The starting design is a 120-residue nanobody aimed at bacterial chloramphenicol acetyltransferase. Its structures, and every gain, loss or unchanged result described here, are computational estimates rather than measurements. Residues are numbered sequentially along each chain, not by an antibody scheme.

The target sequence is MKQSQETLFSKIDIESWERKEYFLHYYNDVRCTYSVTVNVDITEVYNRVKYQSLRLYPTLIWWIANTVNHFEFLRFNHDEDGNIGYYDEINPSFTFMPPNSEKFYVLWCEYDRSFKAFYDRCVEVMDIFNTSKMFPMLDMPRNCFDISSVPWIEFTSFNLNVFSTGTHLPPIFTTGELIKENGRVKLPFSLQVHHAVCDGYHAGQFFAYLQKFADKASDWMKH

The starting nanobody is QVQLQESGGGLVQAGGSLRLSCAASGSTSSIRITGWYRQAPGKEREQVAGILSDGDTSYADSVKGRFTISRDNDTVYLQMNSLKPEDTAVYYCAANVGIPGALNPTRLYWGQGTQVTVSS

The two are predicted to dock like this:
């Protein structure tokens, strides 16, 4: 268990790193995070989910995780000794509210490059609570990032203010209430990143890939 | 870091009772959920009871009405009454610490287990 996580982590030699000056500036001096909110067109994802009688949320989780795992700059973290580096693969952690529950939980699911393999696992994780009615007890690996769902709010901007040390390098995502207009389905989508590892250019690359992959839903949801 | 130490296991006749204890040490104020699990030979480990930091409890259907989980400071107890041969297993205490989510990764800590054997 501990051994597998260490083999997935690549340490950065800060002194020889091309990004050294920018990293140290935003990590030590400014401690800067930022948020970008975009309405992402998920019409093809939504239609395919309905056609195949799937659940939307586990599908969206994989779509985000697949995009995150495409970009190294979204996988930076600290190892257990505090060294800066990046994971070869990171897993989604996500908010979940069980049916007929007043309580809100945070779950996680191991990423898989196969949509079907991940979807089936994610649904199983979500459904365990309904069958057992036991409190979920998590053992989250260090290589996780966060997804929150706020499906009751059609937000145009979302910002998470964390008053900690400002050293959290993984990305944080928030999705809102669907917007259904003119035959299109759009998802309010917030990306929050640490500026030490992610510039505006990188955020642009993320959203371009995210949208392009959403438009190809029939290809990765083929089954 | 949290360390968990179980005690109270042993051999008991069917219909009898045992009380398991799980003493926590270390950063115990960060514990959010404490639970008891059991694993019978050849079976998967299953959660039988849990207690939240606010006192709420949960039980598996197979033990409801017979087992009671409780907490006194840093010690969590599992009172097991009306024991059956099917309850024979290694019982593990487990604790979830930290705030859920990747900002502070949730950690799951395990005790070493204590054997409970119920003779028919």
């Amino acid at each position: 268990m501990k051994q597998s996580q260490e083999t997935l982590f690549s340490k950065i030699d800060i002194e020889s790193w091309e990004r050294k000056e920018y990293f140290l500036h935003y990590y030590n001096d400014v401690r800067c995070t930022y948020s970008v909110t975009v309405n992402v067109d998920i019409t093809e994802v939504y239609n395919r989910v309905k056609y195949q009688s799937l659940r939307l949320y586990p599908t969206l989780i994989w779509w985000i995780a697949n995009t995150v795992n495409h970009f190294e700059f979204l996988r930076f973290n600290h190892d257990e000794d505090g060294n800066i580096g990046y994971y070869d693969e990171i897993n989604p952690s996500f908010t979940f509210m069980p049916p007929n529950s007043e309580k809100f939980y945070v779950l996680w699911c191991e990423y898989d490059r196969s949509f079907k393999a991940f979807y089936d696992r994610c649904v199983e994780v979500m459904d365990i609570f309904n069958t057992s009615k036991m409190f979920p007890m998590l053992d989250m690996p260090r290589n996780c990032f966060d997804i929150s769902s706020v499906p009751w709010i059609e937000f145009t901007s979302f910002n998470l203010n964390v008053f900690s040390t400002g050293t959290h390098l993984p990305p944080i995502f928030t999705t809102g209430e669907l917007i259904k207009e003119n035959g299109r389905v759009k998802l309010p989508f917030s990306l929050q990143v640490h500026h030490a590892v992610c510039d505006g250019y990188h955020a642009g690359q993320f959203f371009a890939y995210l949208q392009k992959f959403a438009d190809k839903a029939s290809d990765w949801m083929k089954h | 870091q949290v360390q968990l130490q179980e005690s109270g296991g042993g051999l008991v006749q069917a219909g009898g009772s045992l009380r398991l204890s799980c003493a926590a040490s270390g950063s115990t104020s960060s514990i959010r959920i404490t639970g008891w699990y059991r694993q019978a030979p050849g079976k998967e480990r299953e959660q039988v009871a849990g207690i939240l930091s606010d006192g709420d409890t949960s039980y598996a259907d197979s033990v409801k009405g017979r087992f009671t989980i409780s907490r006194d400071n840093d010690t969590v107890y599992l009172q097991m009454n009306s024991l059956k041969p099917e309850d024979t297993a290694v019982y593990y205490c487990a604790a979830n610490v930290g705030i859920p989510g990747a900002l502070n990764p949730t950690r799951l800590y395990w005790g070493q287990g204590t054997q409970v054997t119920v003779s028919s």

The nanobody sits mainly against a target loop running from Lys133 to Arg142. Its Ile33, Tyr37, Gln47, Leu52 and Ser58 cover the target's Met134, Phe135 and Met137. In CDR3, Asn96, Thr106 and Leu108 hydrogen-bond along the same loop, while Leu103 reaches across to the target's His168 and Ile172. In CDR2, Asp56 forms a salt bridge with the target's Lys103.

Does Asp54Trp make the binder–target association less stable? No, predicted stability is about the same. The CDR2 aspartate only grazes the target's Lys103, whereas tryptophan lies against it. Meanwhile the binder's Leu108 loses its packing with the target's Leu138, so the changes may cancel. The starting design stays.

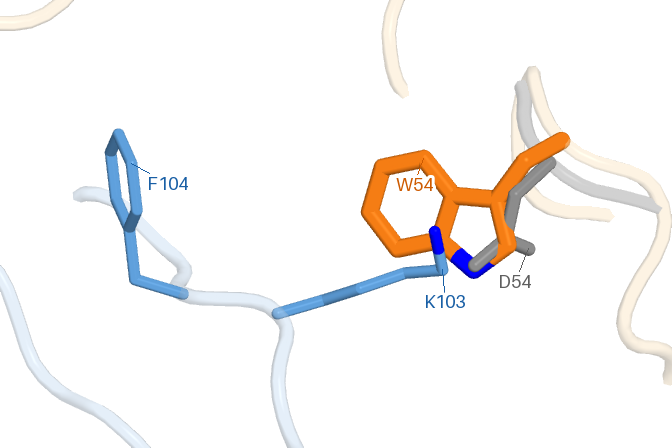
Asp54Trp beside the target's Lys103 and Phe104, with the old side chain gray, the new one orange and target residues blue. The close-ups each come from a single predicted structure, whose polar contacts are dashed; only those that persist from model to model count as bonds in the text.

Can Tyr59Asn be regarded as beneficial for engaging the target? No, it is predicted to be inconsequential. Both side chains at this CDR2 position merely brush the target's Met134, suggesting that the ring contributes little. The substitution is not kept.

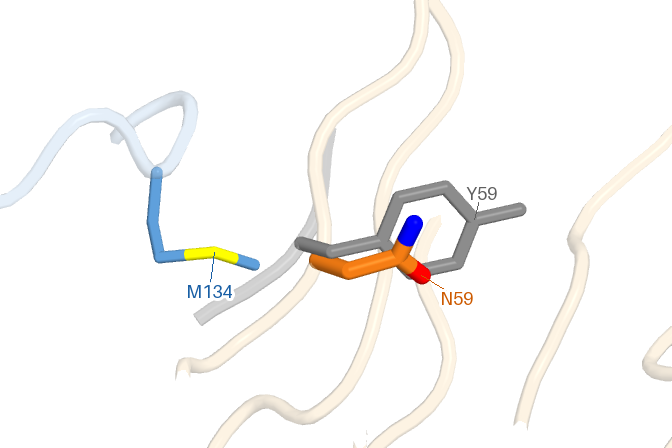
Tyr59Asn near the target's Met134.

Is Gly50Trp + Asp54Pro + Leu103Phe favourable or unfavourable for binding? Unfavourable, by prediction, and the candidate cannot be placed reliably. Gly50 in CDR2 lies close to the target's Met134 and Phe135, where tryptophan may not fit. Proline restricts the backbone near the target's Lys103, and phenylalanine enlarges the CDR3 contact with its His168 and Ile172. Any of these could be responsible.

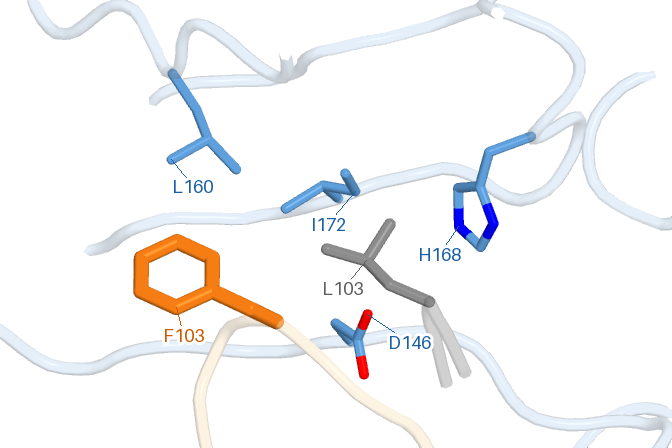
Leu103Phe laid onto the earlier pose, among the target's Asp146, Leu160, His168 and Ile172.

Does Ile33Asp + Gly50Arg + Leu103Gly weaken the association? Yes, it is predicted to be less stable, and no dependable pose emerges. Ile33 in CDR1 rests on the target's Phe135 and Met137, a greasy surface that offers aspartate no partner. Arginine brings bulk and charge beside the same patch, and glycine removes the side chain that met the target's His168 and Ile172. Their effects cannot be separated.

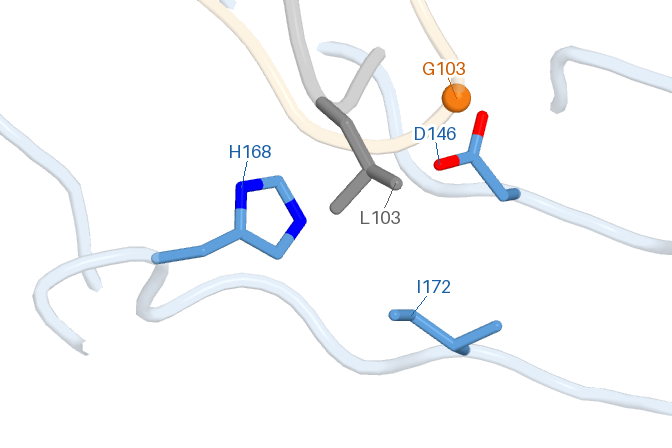
Leu103Gly laid onto the earlier pose, near the target's Asp146, His168 and Ile172.

Can Leu103Asp alone be considered beneficial? No, it makes little predicted difference. The pose shifts, and the aspartate trades leucine's packing for hydrogen bonds to the target's Ser164, Thr165 and Thr167. The binder's Arg32 and Ala102 gain hydrogen bonds elsewhere, but its Thr106 loses the backbone pairing with the target's Met140. Polar contacts seem able to compensate here without improving matters, and the starting design remains the best so far.

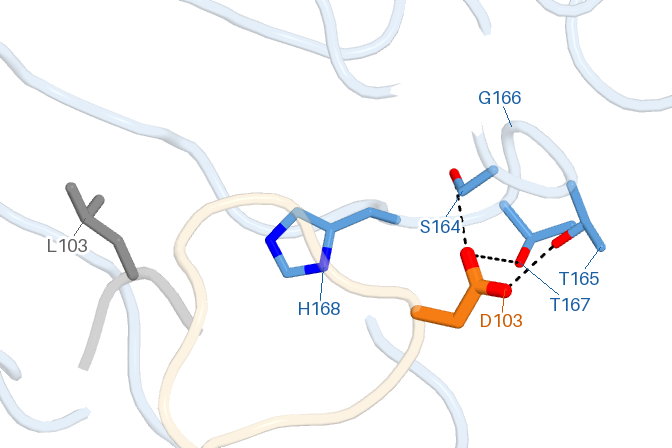
Leu103Asp beside the target's Ser164 to His168, with the old binder laid onto the new pose.

Is Leu52Glu + Asp56Ser + Arg107Lys favourable or unfavourable for binding? Favourable, according to the prediction. Like leucine, Glu52 leans on the target's Phe135, but it also forms a salt bridge with the target's Lys103 and a hydrogen bond to its Tyr105. Ser56 gives up the aspartate's bridge to that lysine, so the pairing effectively moves within CDR2. In CDR3, Arg107 sat near the target's similarly charged Arg142, while Lys107 lightly touches its Leu138 and Asp139. Better charge matching is a plausible explanation, though no substitution is isolated. All three are carried forward in the best design so far.

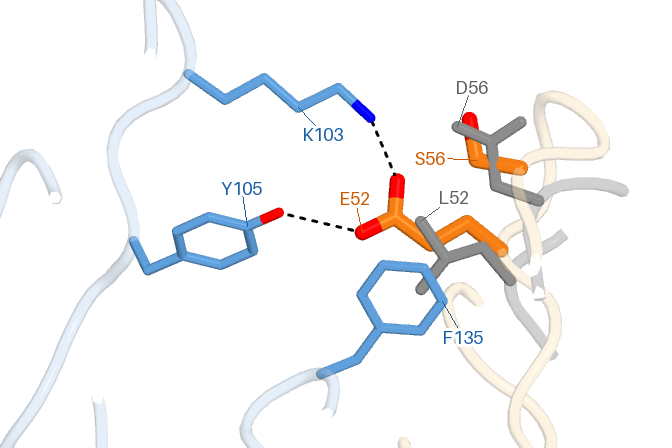
Leu52Glu + Asp56Ser with the target's Lys103, Tyr105 and Phe135.

Does Thr34Lys + Ser58Ala + Leu108Ile make the association less stable? Yes, much less stable by prediction, with no trustworthy pose. Lysine puts a charge in CDR1 near the target's Met137, and alanine removes a hydroxyl beside its Met134 and Phe135. Leu108 lies against the target's Met137 and Asp139 and bonds to the latter through its backbone, an arrangement that isoleucine's earlier branching might disturb. The cause remains unresolved.

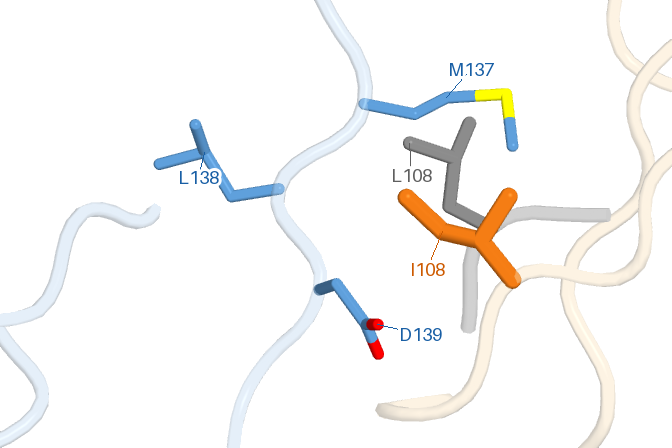
Leu108Ile beside the target's Met137, Leu138 and Asp139.

Can Ile99Leu be regarded as helpful for engaging the target? No, it is predicted to be detrimental, and the pose becomes uncertain. Ile99 has no steady target contact in this design, so contacts do not explain the loss. It may help to shape CDR3, and it stays.

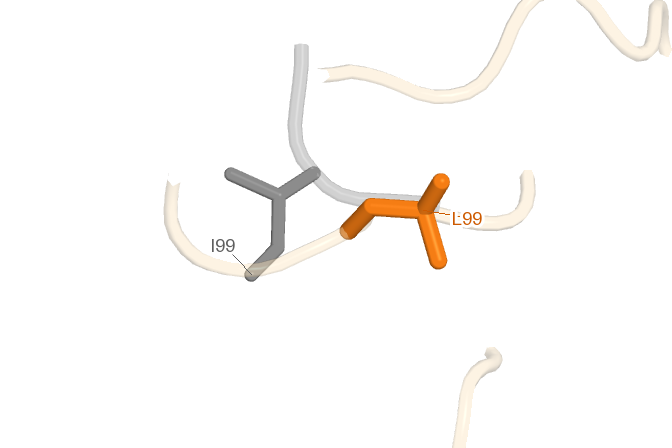
Ile99Leu laid onto the earlier pose, with no target residue close enough to draw.

Is Val97Thr favourable or unfavourable for binding? Neither; it looks neutral in the prediction. Threonine keeps valine's branched shape, and neither makes lasting contact with the target from this CDR3 position. Valine is retained.

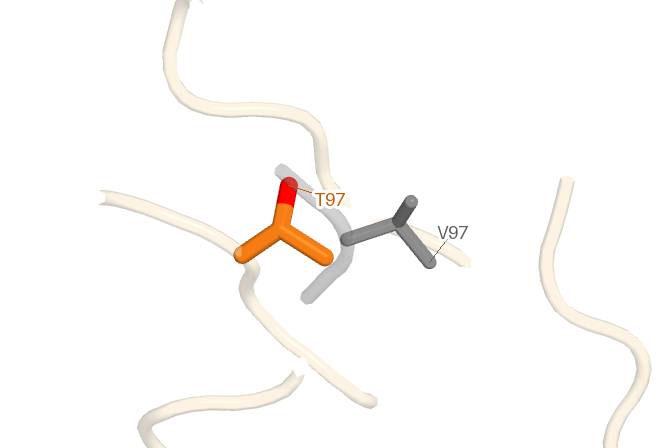
Val97Thr, with no target residue close enough to draw.

Does Ser58Pro destabilise the association? Yes, the predicted loss is large, and the binder has no reliable placement. Ser58 nestles against the target's Met134 and Phe135. Proline removes a backbone hydrogen-bond donor and restricts the chain, which probably distorts this part of CDR2.

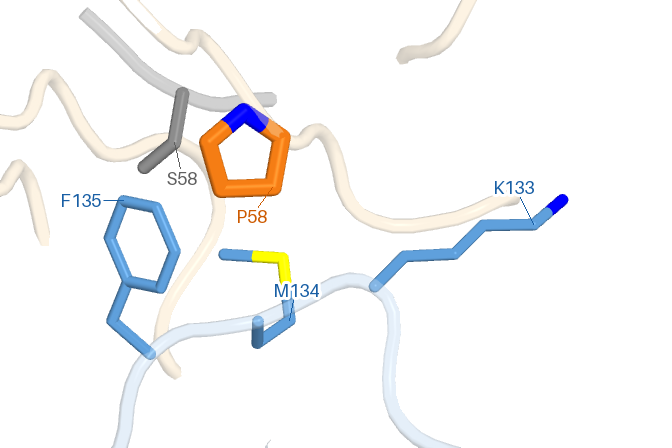
Ser58Pro beside the target's Lys133, Met134 and Phe135.

Can Pro105Gly be considered beneficial? Yes, the predicted benefit is large. Both residues only skim the target's Met140, and the contact changes lie elsewhere. The binder's Gln47 gains a hydrogen bond to the backbone of the target's Phe135, and its Asn104 settles against the target's Val106. Its Leu103 leaves the target's Val162 and His168 for Asp146. Glycine's flexibility probably lets CDR3 seat itself better, and this candidate becomes the best design so far.

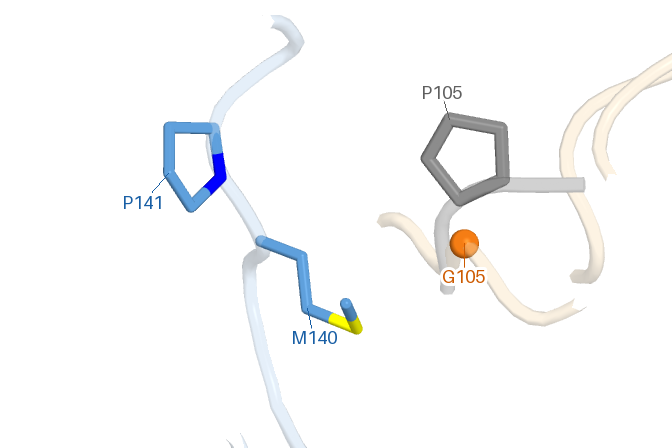
Pro105Gly near the target's Met140 and Pro141.

Is Ser58Lys favourable or unfavourable for binding? Favourable, as modelled. Lysine keeps serine's contact with the target's Met134 and Phe135, and its long hydrocarbon stem may suit that surface, with an ordinary backbone that proline could not offer. Nearby, the binder's Asp61 gains a salt bridge with the target's Lys133, although Glu52 loses its hydrogen bond to the target's Tyr105. The gain may thus be partly indirect. Lys58 joins the best design so far.

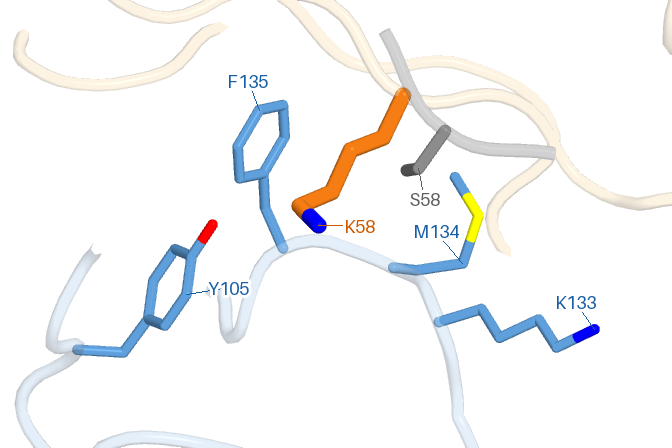
Ser58Lys among the target's Tyr105, Lys133, Met134 and Phe135.

Does Ile99Met + Gly105Leu + Thr106Val make the association less stable? Yes, predicted stability falls sharply, and the pose shifts. Met99 loses isoleucine's faint contact with the target's Met140 to Arg142, while Leu105 finds the target's Val162 and Ile172. The binder's new valine meets the target's Val106, but threonine's hydrogen bonds to the backbone of the target's Leu138 and Met140 are gone. The added hydrophobic contact apparently cannot repay the disruption, though no single substitution can be blamed.

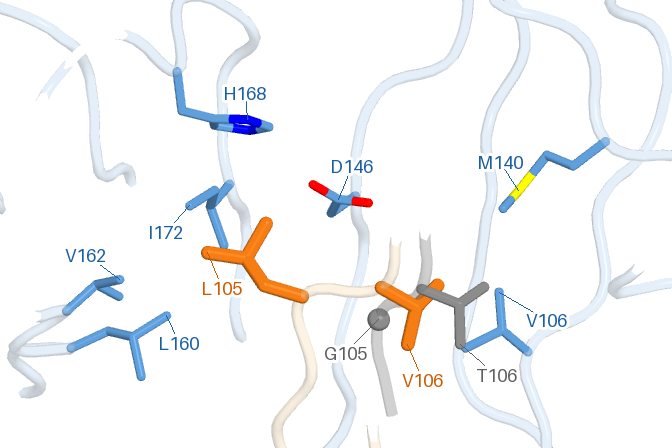
Gly105Leu + Thr106Val near the target's Val106, Met140, Val162 and Ile172, with the old binder laid onto the new pose.

Can Ile51Pro + Glu52Gln + Gly105Ile be regarded as beneficial? No, it is predicted to be highly detrimental, and no credible pose is found. Proline constrains CDR2 near the target's Phe135, glutamine lacks the charge for the salt bridge with its Lys103, and isoleucine takes away glycine's freedom in CDR3. Each could contribute.

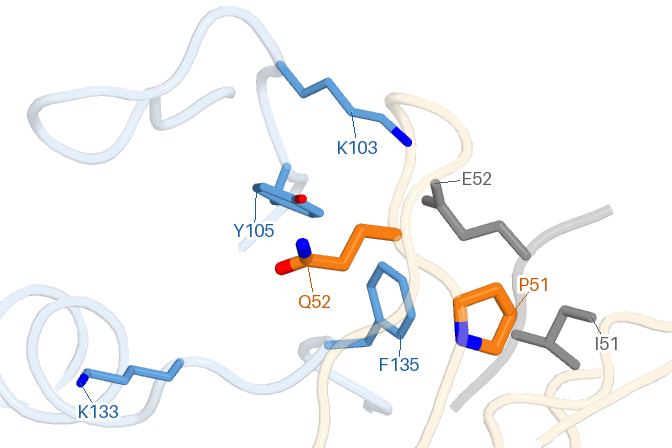
Ile51Pro + Glu52Gln laid onto the earlier pose, near the target's Lys103, Tyr105, Lys133 and Phe135.

Is Asn96Tyr + Ile99Val + Leu103Gln favourable or unfavourable for binding? Strongly unfavourable, by prediction. In a shifted pose, Tyr96 still touches the target's Met137 but bonds to the backbone of its Val106 instead of Leu138, and Val99 just brushes that valine. Gln103 exchanges packing against the target's Asp146 and Ile172 for a hydrogen bond to its Thr167. The binder's Tyr37 also slips off the target's Met137. Together these CDR3 changes seem to pull the nanobody out of register.

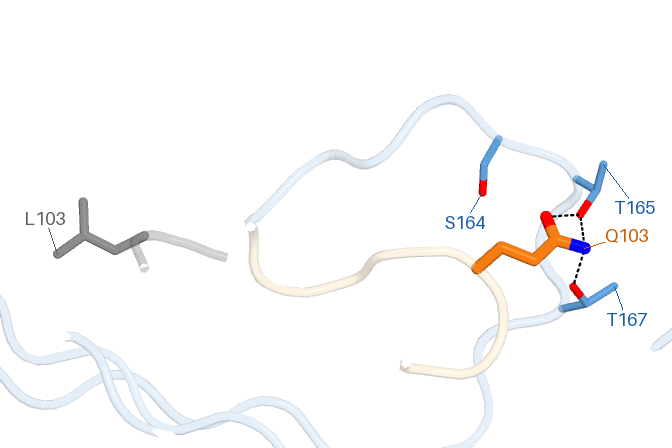
Leu103Gln near the target's Ser164, Thr165 and Thr167, with the old binder laid onto the new pose.

The best design overall carries Leu52Glu + Asp56Ser + Ser58Lys + Pro105Gly + Arg107Lys. It is predicted to bind far better than the start, with a confidently modelled interface.

Its sequence is QVQLQESGGGLVQAGGSLRLSCAASGSTSSIRITGWYRQAPGKEREQVAGIESDGSTKYADSVKGRFTISRDNDTVYLQMNSLKPEDTAVYYCAANVGIPGALNGTKLYWGQGTQVTVSS

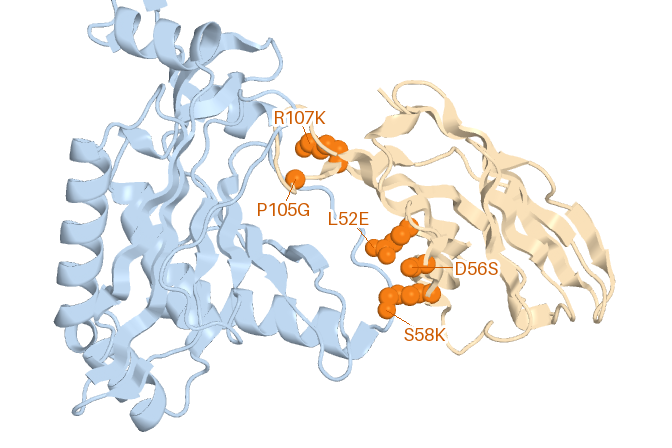
The final complex, with the target pale blue, the binder pale orange and the side chains that differ from the start as orange spheres.

The predictions favour a binder that covers the target's Met134, Phe135 and Met137 with nonpolar surface, here from Ile33, Tyr37, Leu108 and the stems of Gln47, Glu52 and Lys58. They favour hydrogen bonds along the target's Leu138 to Met140, supplied by Asn96, Thr106 and the backbone of Leu108. Around that core, complementary charges fit well: the binder's Glu52 and Asp54 pair with the target's Lys103, Asp61 with its Lys133, and Lys107 with its Asp139. In CDR3, the preferred arrangement has a flexible glycine at 105 and isoleucine at 99, with Leu103 against the target's Ile172, although aspartate there is tolerated in the starting design.

The predictions argue against proline at binder position 58, returning to proline at 105, and even leucine at 99. More tentatively, since these changes appear only in combinations, they discourage bulk at 50 or 105, charge at 33 or 34, and replacing the hydrogen-bonding side chains at 96 and 106.